# Editing a nanobody against a nuclear transport factor 2 family protein

The target is a nuclear transport factor 2 family protein from Actinomycetota, possibly a single domain of it.

Target sequence: MTTITTAAPDVSSLVQGIEGRDGRAVAAWYAPDATLTVVDRNHPPSQPQVFTGTAQIAALLTDVCSREMTHEVRDLVVTPDRLAFTEHCTYADGTKVLCGTVATLSHGLITQQTALQVWDE

Starting nanobody, numbered sequentially along its chain: QVQLVETGGGLVQAGGSLRLSCAASGNISRIKALGWFRQAPGKQRELVAAISDTDETEYADSVKGRFTISRDNTKGSVYLQMNSLKPEDTAVYYCAASEGKFFLFWGKYWGRGTQVTVSS

Predicted starting complex, target first:
Amino acid sequence: MTTITTAAPDVSSLVQGIEGRDGRAVAAWYAPDATLTVVDRNHPPSQPQVFTGTAQIAALLTDVCSREMTHEVRDLVVTPDRLAFTEHCTYADGTKVLCGTVATLSHGLITQQTALQVWDE
Amino acid sequence: QVQLVETGGGLVQAGGSLRLSCAASGNISRIKALGWFRQAPGKQRELVAAISDTDETEYADSVKGRFTISRDNTKGSVYLQMNSLKPEDTAVYYCAASEGKFFLFWGKYWGRGTQVTVSS
Repeated sequence: MTTITTAAPDVSSLVQGIEGRDGRAVAAWYAPDATLTVVDRNHPPSQPQVFTGTAQIAALLTDVCSREMTHEVRDLVVTPDRLAFTEHCTYADGTKVLCGTVATLSHGLITQQTALQVWDE
Repeated sequence: QVQLVETGGGLVQAGGSLRLSCAASGNISRIKALGWFRQAPGKQRELVAAISDTDETEYADSVKGRFTISRDNTKGSVYLQMNSLKPEDTAVYYCAASEGKFFLFWGKYWGRGTQVTVSS
């Protein structure tokens, strides 16, 4: 019996969307029923922030991409069904945010994502 | 350059109420959300309540049903009505402002804090 291995998707347009603050391009990577879970100091594991579906996720991405900051994607790992990377983000005043994300892919789209973030205070 | 000034703290007996106010001034056009955090001695600062410029709200589980956040549509002011206060609500309460609606990345704007003390 031959095992068929699908190739990992090309995520260059996702990276370009993140680094270019193009919320619509980033939103296009999410499946219609995707779930994005954010955990940080303000939203600990017992009270995470959860965005479900394209409307909520697009609203979040629009908000994040509207902020005056830069984003750099690093540590990218892509398999046929998983995606992980870090974002190194800097506000205009130099305040830094580090986000780590892992996600599940299905048919080239994100279906579940957990994002962890820390920032300078 | 945004300044945040809290008022309304004080000493209250358990079961009582207080109303906190925060006035934002300066270049507030980029502020999309205002909120309240608190820090008790020896504990981490925690989110209490937040409200966006489109009236979306968020509350810590420990205060739901007891605290209500509200804002003035045009003046950059936010209020926290605190009812049914408990000794565990004792903390310094800080007003905070964010350039985003969801408080995922805090902006850098914080007030100096106001003390709330709830006696048994």

All structures and outcomes here come from computation, with no experiment behind them.

## Trial 1: F102L

With F102L, the nanobody is predicted to bind more weakly. Its Phe102, in CDR3, rests against the target's Phe51, Leu60 and Asp63 and makes a backbone hydrogen bond to Gln49. The leucine variant has no reliable placement, perhaps because a smaller side chain covers this partly hydrophobic patch less well. The starting sequence remains the working design.

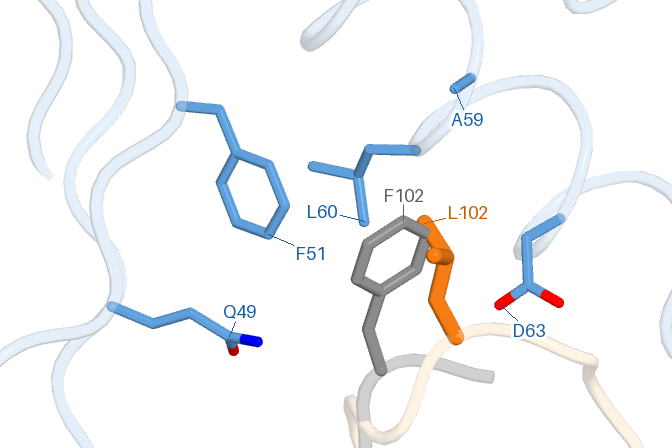
F102L near target Gln49, Phe51, Leu60 and Asp63, with the old side chain gray, the new one orange and target residues blue. In every panel, a dashed line is a polar contact in that particular model; the text counts only contacts that most of the models share.

## Trial 2: F103D

The predicted effect of F103D is negative, and the edit is dropped. The binder's Phe103 hydrogen-bonds to target Asn42 through its backbone, which aspartate could also do, yet the modelled complex becomes uncertain. That contact alone does not explain the loss.

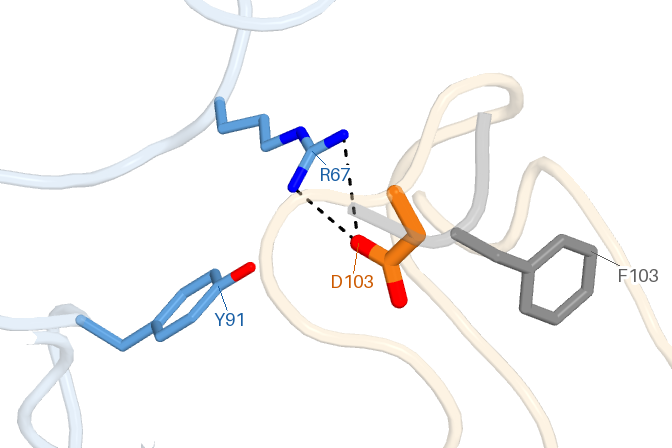
F103D with target Arg67 and Tyr91.

## Trial 3: G100P/F103D

G100P/F103D is far inferior by the score and is discarded. The binder's Gly100 only grazes target Asp63 and Arg67, and the variant cannot be placed confidently. Since F103D alone costs less, proline probably adds harm, perhaps by restricting the backbone of CDR3.

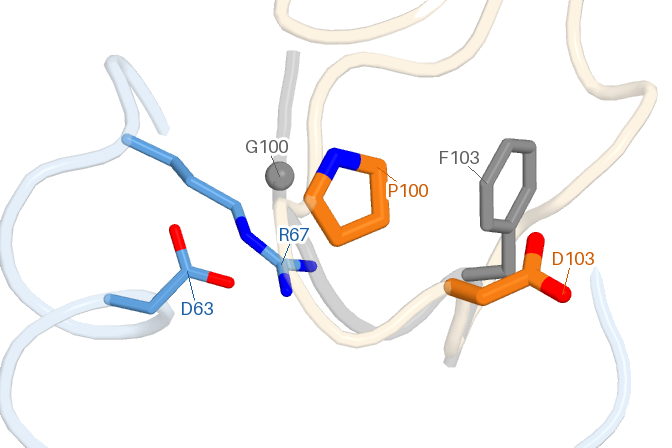
G100P/F103D with target Asp63 and Arg67.

## Trial 4: K101L

K101L makes the nanobody less likely to bind, by the model, so lysine stays. The binder's Lys101 makes a backbone hydrogen bond to target Asp63, while the variant has no dependable pose. Losing a positive charge beside that acidic residue may be the cost.

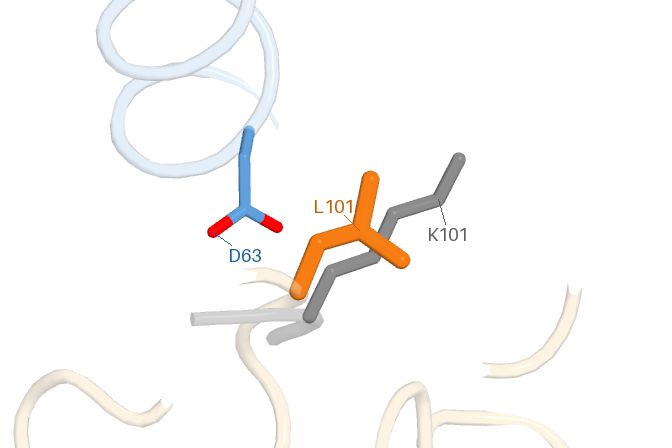
K101L beside target Asp63.

## Trial 5: E58N/F105Y

For E58N/F105Y the predicted effect is negative, and neither edit is kept. The binder's Glu58, in CDR2, touches and hydrogen-bonds to target His43. Its Phe105 lies against target Val64, Arg67, Tyr91, Val97 and Gln117, with backbone hydrogen bonds to Arg67 and Tyr91. Two contact sites change together and no clear pose emerges, so neither edit can be singled out.

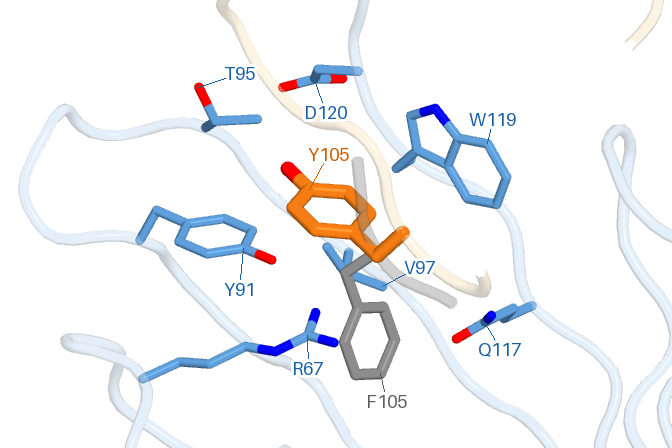
F105Y, overlaid on the earlier design's pose, near target Arg67, Tyr91, Val97 and Gln117.

## Trial 6: G100L

G100L is predicted to bind much more weakly and is set aside. Again the light touch of the binder's Gly100 on target Asp63 and Arg67 gives way to an uncertain complex. Taken with the proline result, this suggests that the loop needs glycine's small size or backbone freedom.

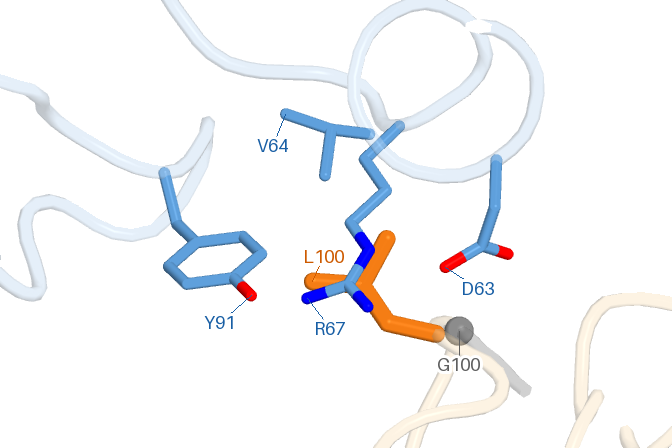
G100L, overlaid on the earlier design's pose, near target Asp63, Val64, Arg67 and Tyr91.

## Trial 7: F102E

By the score, F102E is far inferior, and phenylalanine stays. The variant has no trustworthy pose. Glutamate would put a charge against the target's nonpolar Phe51 and Leu60 and beside the like-charged Asp63, which may be why it fares worse than leucine.

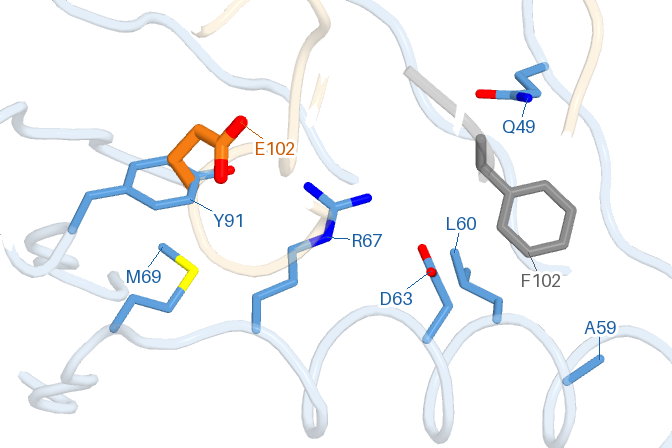
F102E, overlaid on the earlier design's pose, near target Gln49, Leu60 and Asp63.

## Trial 8: L104N/W106P

L104N/W106P is predicted to bind much more tightly and becomes the working design. The binder's Leu104 packs against target Val38 and Leu60. Asn104 trades that packing for a hydrogen bond to Arg67 and retains the backbone bond to Gln117. The binder's Trp106 hydrogen-bonds to target Asn42 and leans on Asn42 and Trp119, whereas Pro106 sits against Trp119 and Glu121.

The gain comes even though the binder's Arg30 loses its packing and salt bridge with target Glu68. An amide suits an arginine neighbor, and proline may stiffen the loop while offering a ring to the tryptophan, but the credit belongs to the pair.

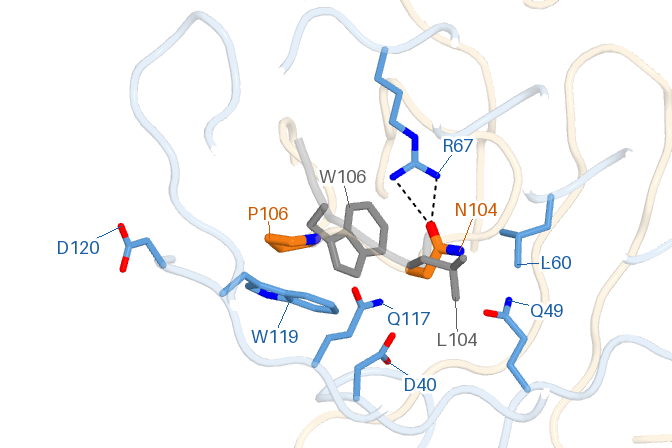
L104N/W106P near target Leu60, Arg67, Gln117 and Trp119.

## Trial 9: K32Y/F102Y

The predicted effect of K32Y/F102Y is strongly negative, so both edits are dropped. In the working design, Lys32 of CDR1 hydrogen-bonds to target Ser66, and Phe102 touches target Ala59 as well as its earlier partners. The variant cannot be positioned reliably. Losing the lysine or adding a hydroxyl at the hydrophobic patch could each be responsible.

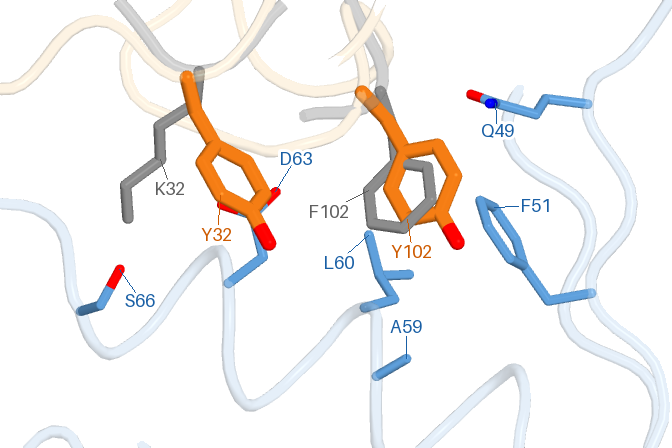
K32Y/F102Y near target Phe51, Ala59, Leu60, Asp63 and Ser66.

## Trial 10: N104Y

N104Y is inferior by the score, and asparagine is retained. The binder's Tyr104 keeps the backbone bond to target Gln117 and packs against Val38, Leu60, Val64 and Gln117, but lacks the hydrogen bond to Arg67.

Elsewhere, binder Phe102 gains a backbone bond to target Arg67, and binder Phe105 reaches target Met69 and Val97. Meanwhile, binder Lys32 loses its bond to target Ser66, and binder Lys101 its packing on target Asp63. The bulky ring seems to displace its neighbors, and the added packing does not compensate.

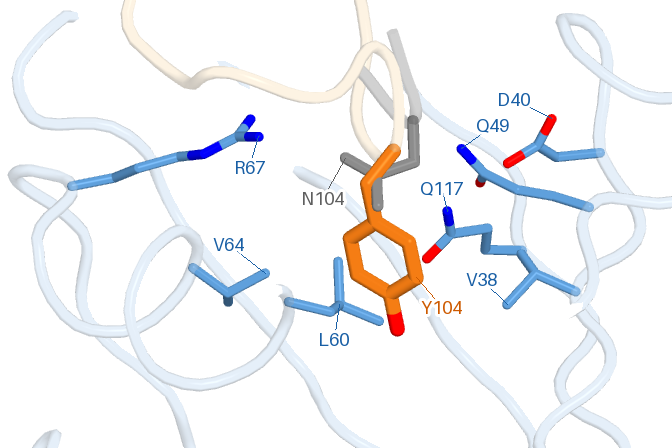
N104Y near target Val38, Leu60, Val64, Arg67 and Gln117.

## Trial 11: K101R

K101R leaves predicted binding about unchanged and is not adopted. Like lysine, the binder's Arg101 packs against target Asp63 and bonds to it through the backbone. It also adds a salt bridge to Asp63, without evident benefit. Either positive side chain appears to serve.

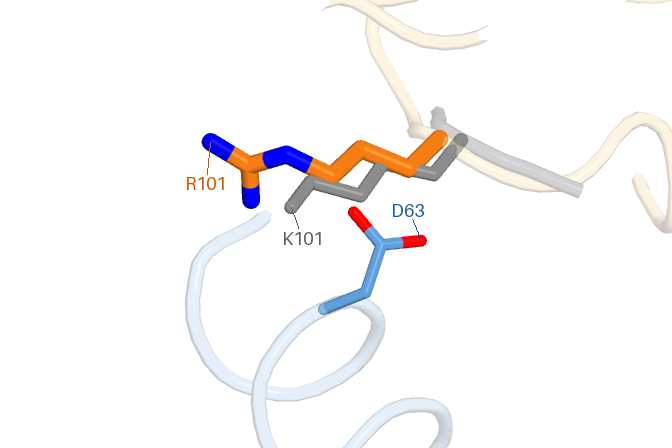
K101R beside target Asp63.

## Trial 12: F103Q

With F103Q the nanobody is far less likely to bind, by the model, and the edit is rejected. The backbone bond from binder Phe103 to target Asn42 again offers little explanation for an uncertain complex. Since both polar replacements do poorly, the ring may help support the loop's shape.

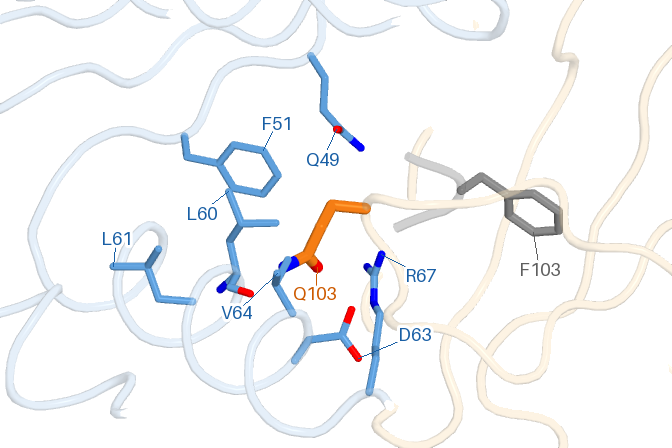
F103Q, overlaid on the earlier design's pose, near target Phe51, Leu60, Val64 and Arg67.

## Trial 13: F105T

F105T is superior by the score and joins L104N/W106P in the working design. By this stage, the binder's Phe105 packs only against target Tyr91. Thr105 instead makes a backbone hydrogen bond to target Asn42, and the binder's Pro106 gains contact with target Thr95 and Val97. The smaller side chain plausibly lets the proline settle onto the target's strands.

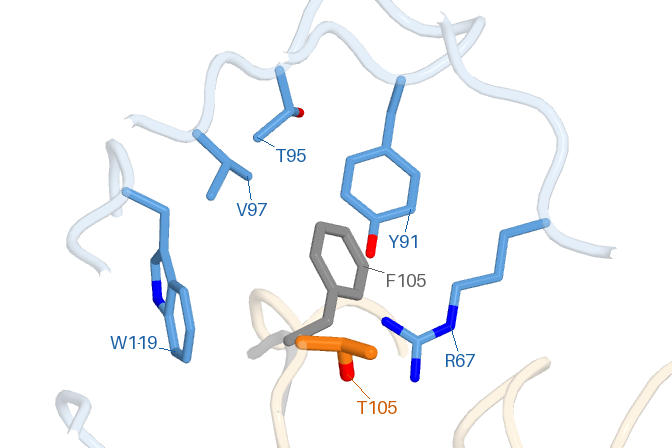
F105T near target Tyr91, Thr95, Val97 and Trp119.

## Trial 14: L34M/K101L

L34M/K101L is predicted to bind more weakly and is not carried forward. Binder position 34, in CDR1, makes no lasting target contact with either side chain, and Leu101 preserves the packing and backbone bond to target Asp63. The contacts therefore do not explain the decline. It fits the earlier hint that positive charge helps at 101, though Met34 may contribute.

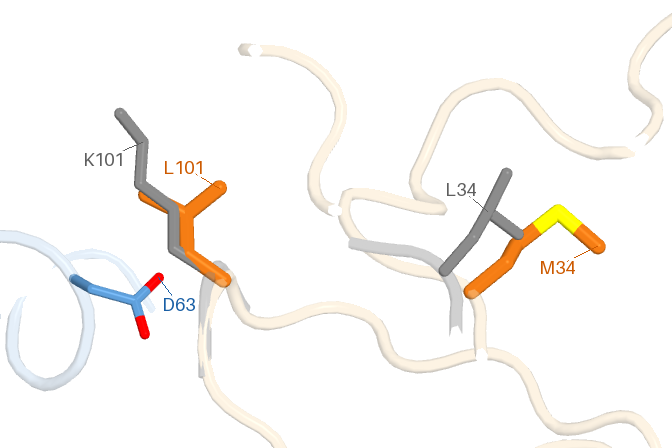
L34M/K101L, with target Asp63 drawn.

## Trial 15: T54D/G107N

The predicted effect of T54D/G107N is roughly neutral, so the working design stands. Binder position 54, in CDR2, has no steady target contact before or after. The binder's Asn107 hydrogen-bonds to target Asn42, where glycine had no stable partner, and its Thr105 now touches target Arg67. As with K101R, new contacts need not improve the prediction.

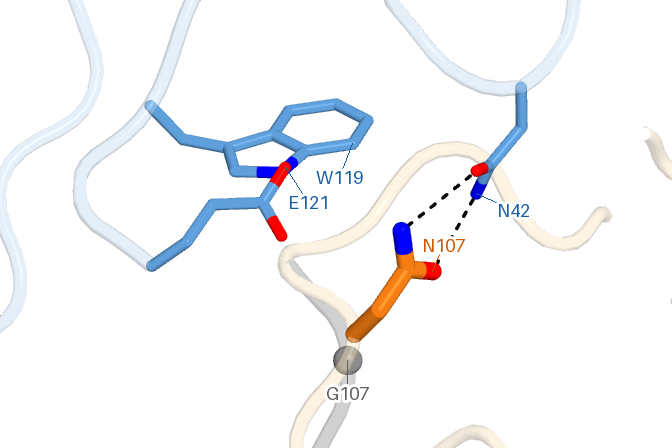
G107N near target Asn42, Trp119 and Glu121.

## Trial 16: F102L/K108L

F102L/K108L is far inferior by the score and is discarded. The binder's Phe102 packs against target Phe51, Leu60 and Asp63, while its Lys108, once salt-bridged to target Asp93, now only brushes it. No convincing pose is found for the variant. F102L was already harmful alone, but in a different design, so the share due to K108L is unclear.

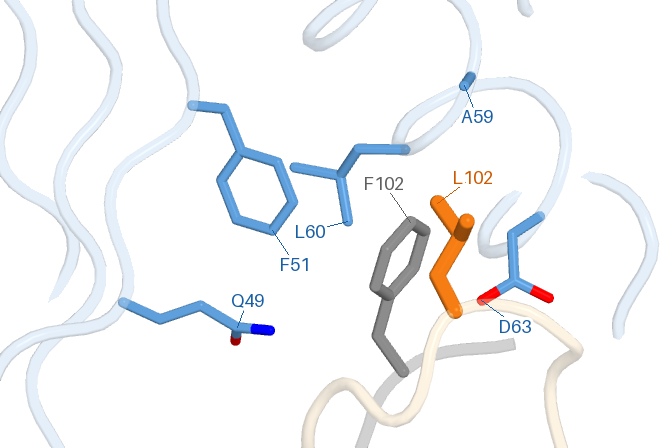
F102L near target Phe51, Ala59, Leu60 and Asp63.

## What this target wants from a binder

The best design carries L104N/F105T/W106P. It has a confidently modelled interface and is predicted to bind much more tightly than the starting nanobody.

Final sequence: QVQLVETGGGLVQAGGSLRLSCAASGNISRIKALGWFRQAPGKQRELVAAISDTDETEYADSVKGRFTISRDNTKGSVYLQMNSLKPEDTAVYYCAASEGKFFNTPGKYWGRGTQVTVSS

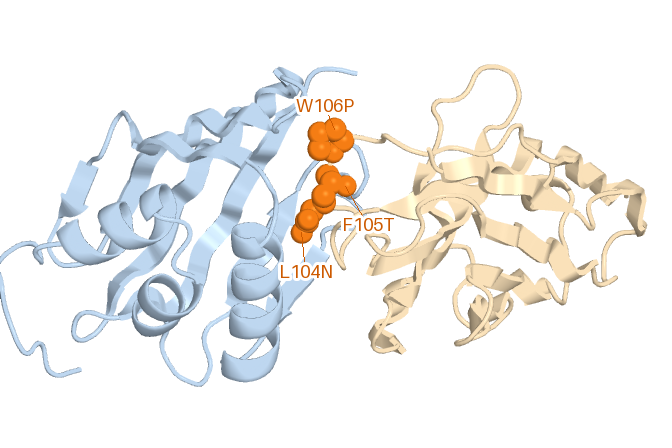
The whole final complex, with the target pale blue, the binder pale orange and side chains that differ from the start as orange spheres.

Outside CDR3, the binder's Phe37 rests on target Asn42, its Glu58 bonds to target His43, and its Asp61 meets target Gln47. Its Arg45 makes a backbone bond to target Arg41 and a salt bridge to Glu121. None of these positions is tested alone.

CDR3 carries most of the interface. The predictions favor glycine at binder position 100, lysine or arginine at 101 beside target Asp63, and phenylalanine at 102 against target Phe51 and Leu60. They also favor phenylalanine at 103, whose backbone bonds to target Asn42.

Further along the loop, they favor compact residues. The binder's Asn104 hydrogen-bonds to target Gln49, Arg67 and, through the backbone, Gln117. Its Thr105 makes a backbone bond to target Asn42, and its Pro106, introduced together with Asn104, lies against target Tyr91, Thr95, Val97 and Trp119.

The predictions argue against replacing the binder's Gly100, removing the charge at 101, giving up either ring at 102 and 103, or placing bulky aromatics at 104 and 105 in the reshaped loop.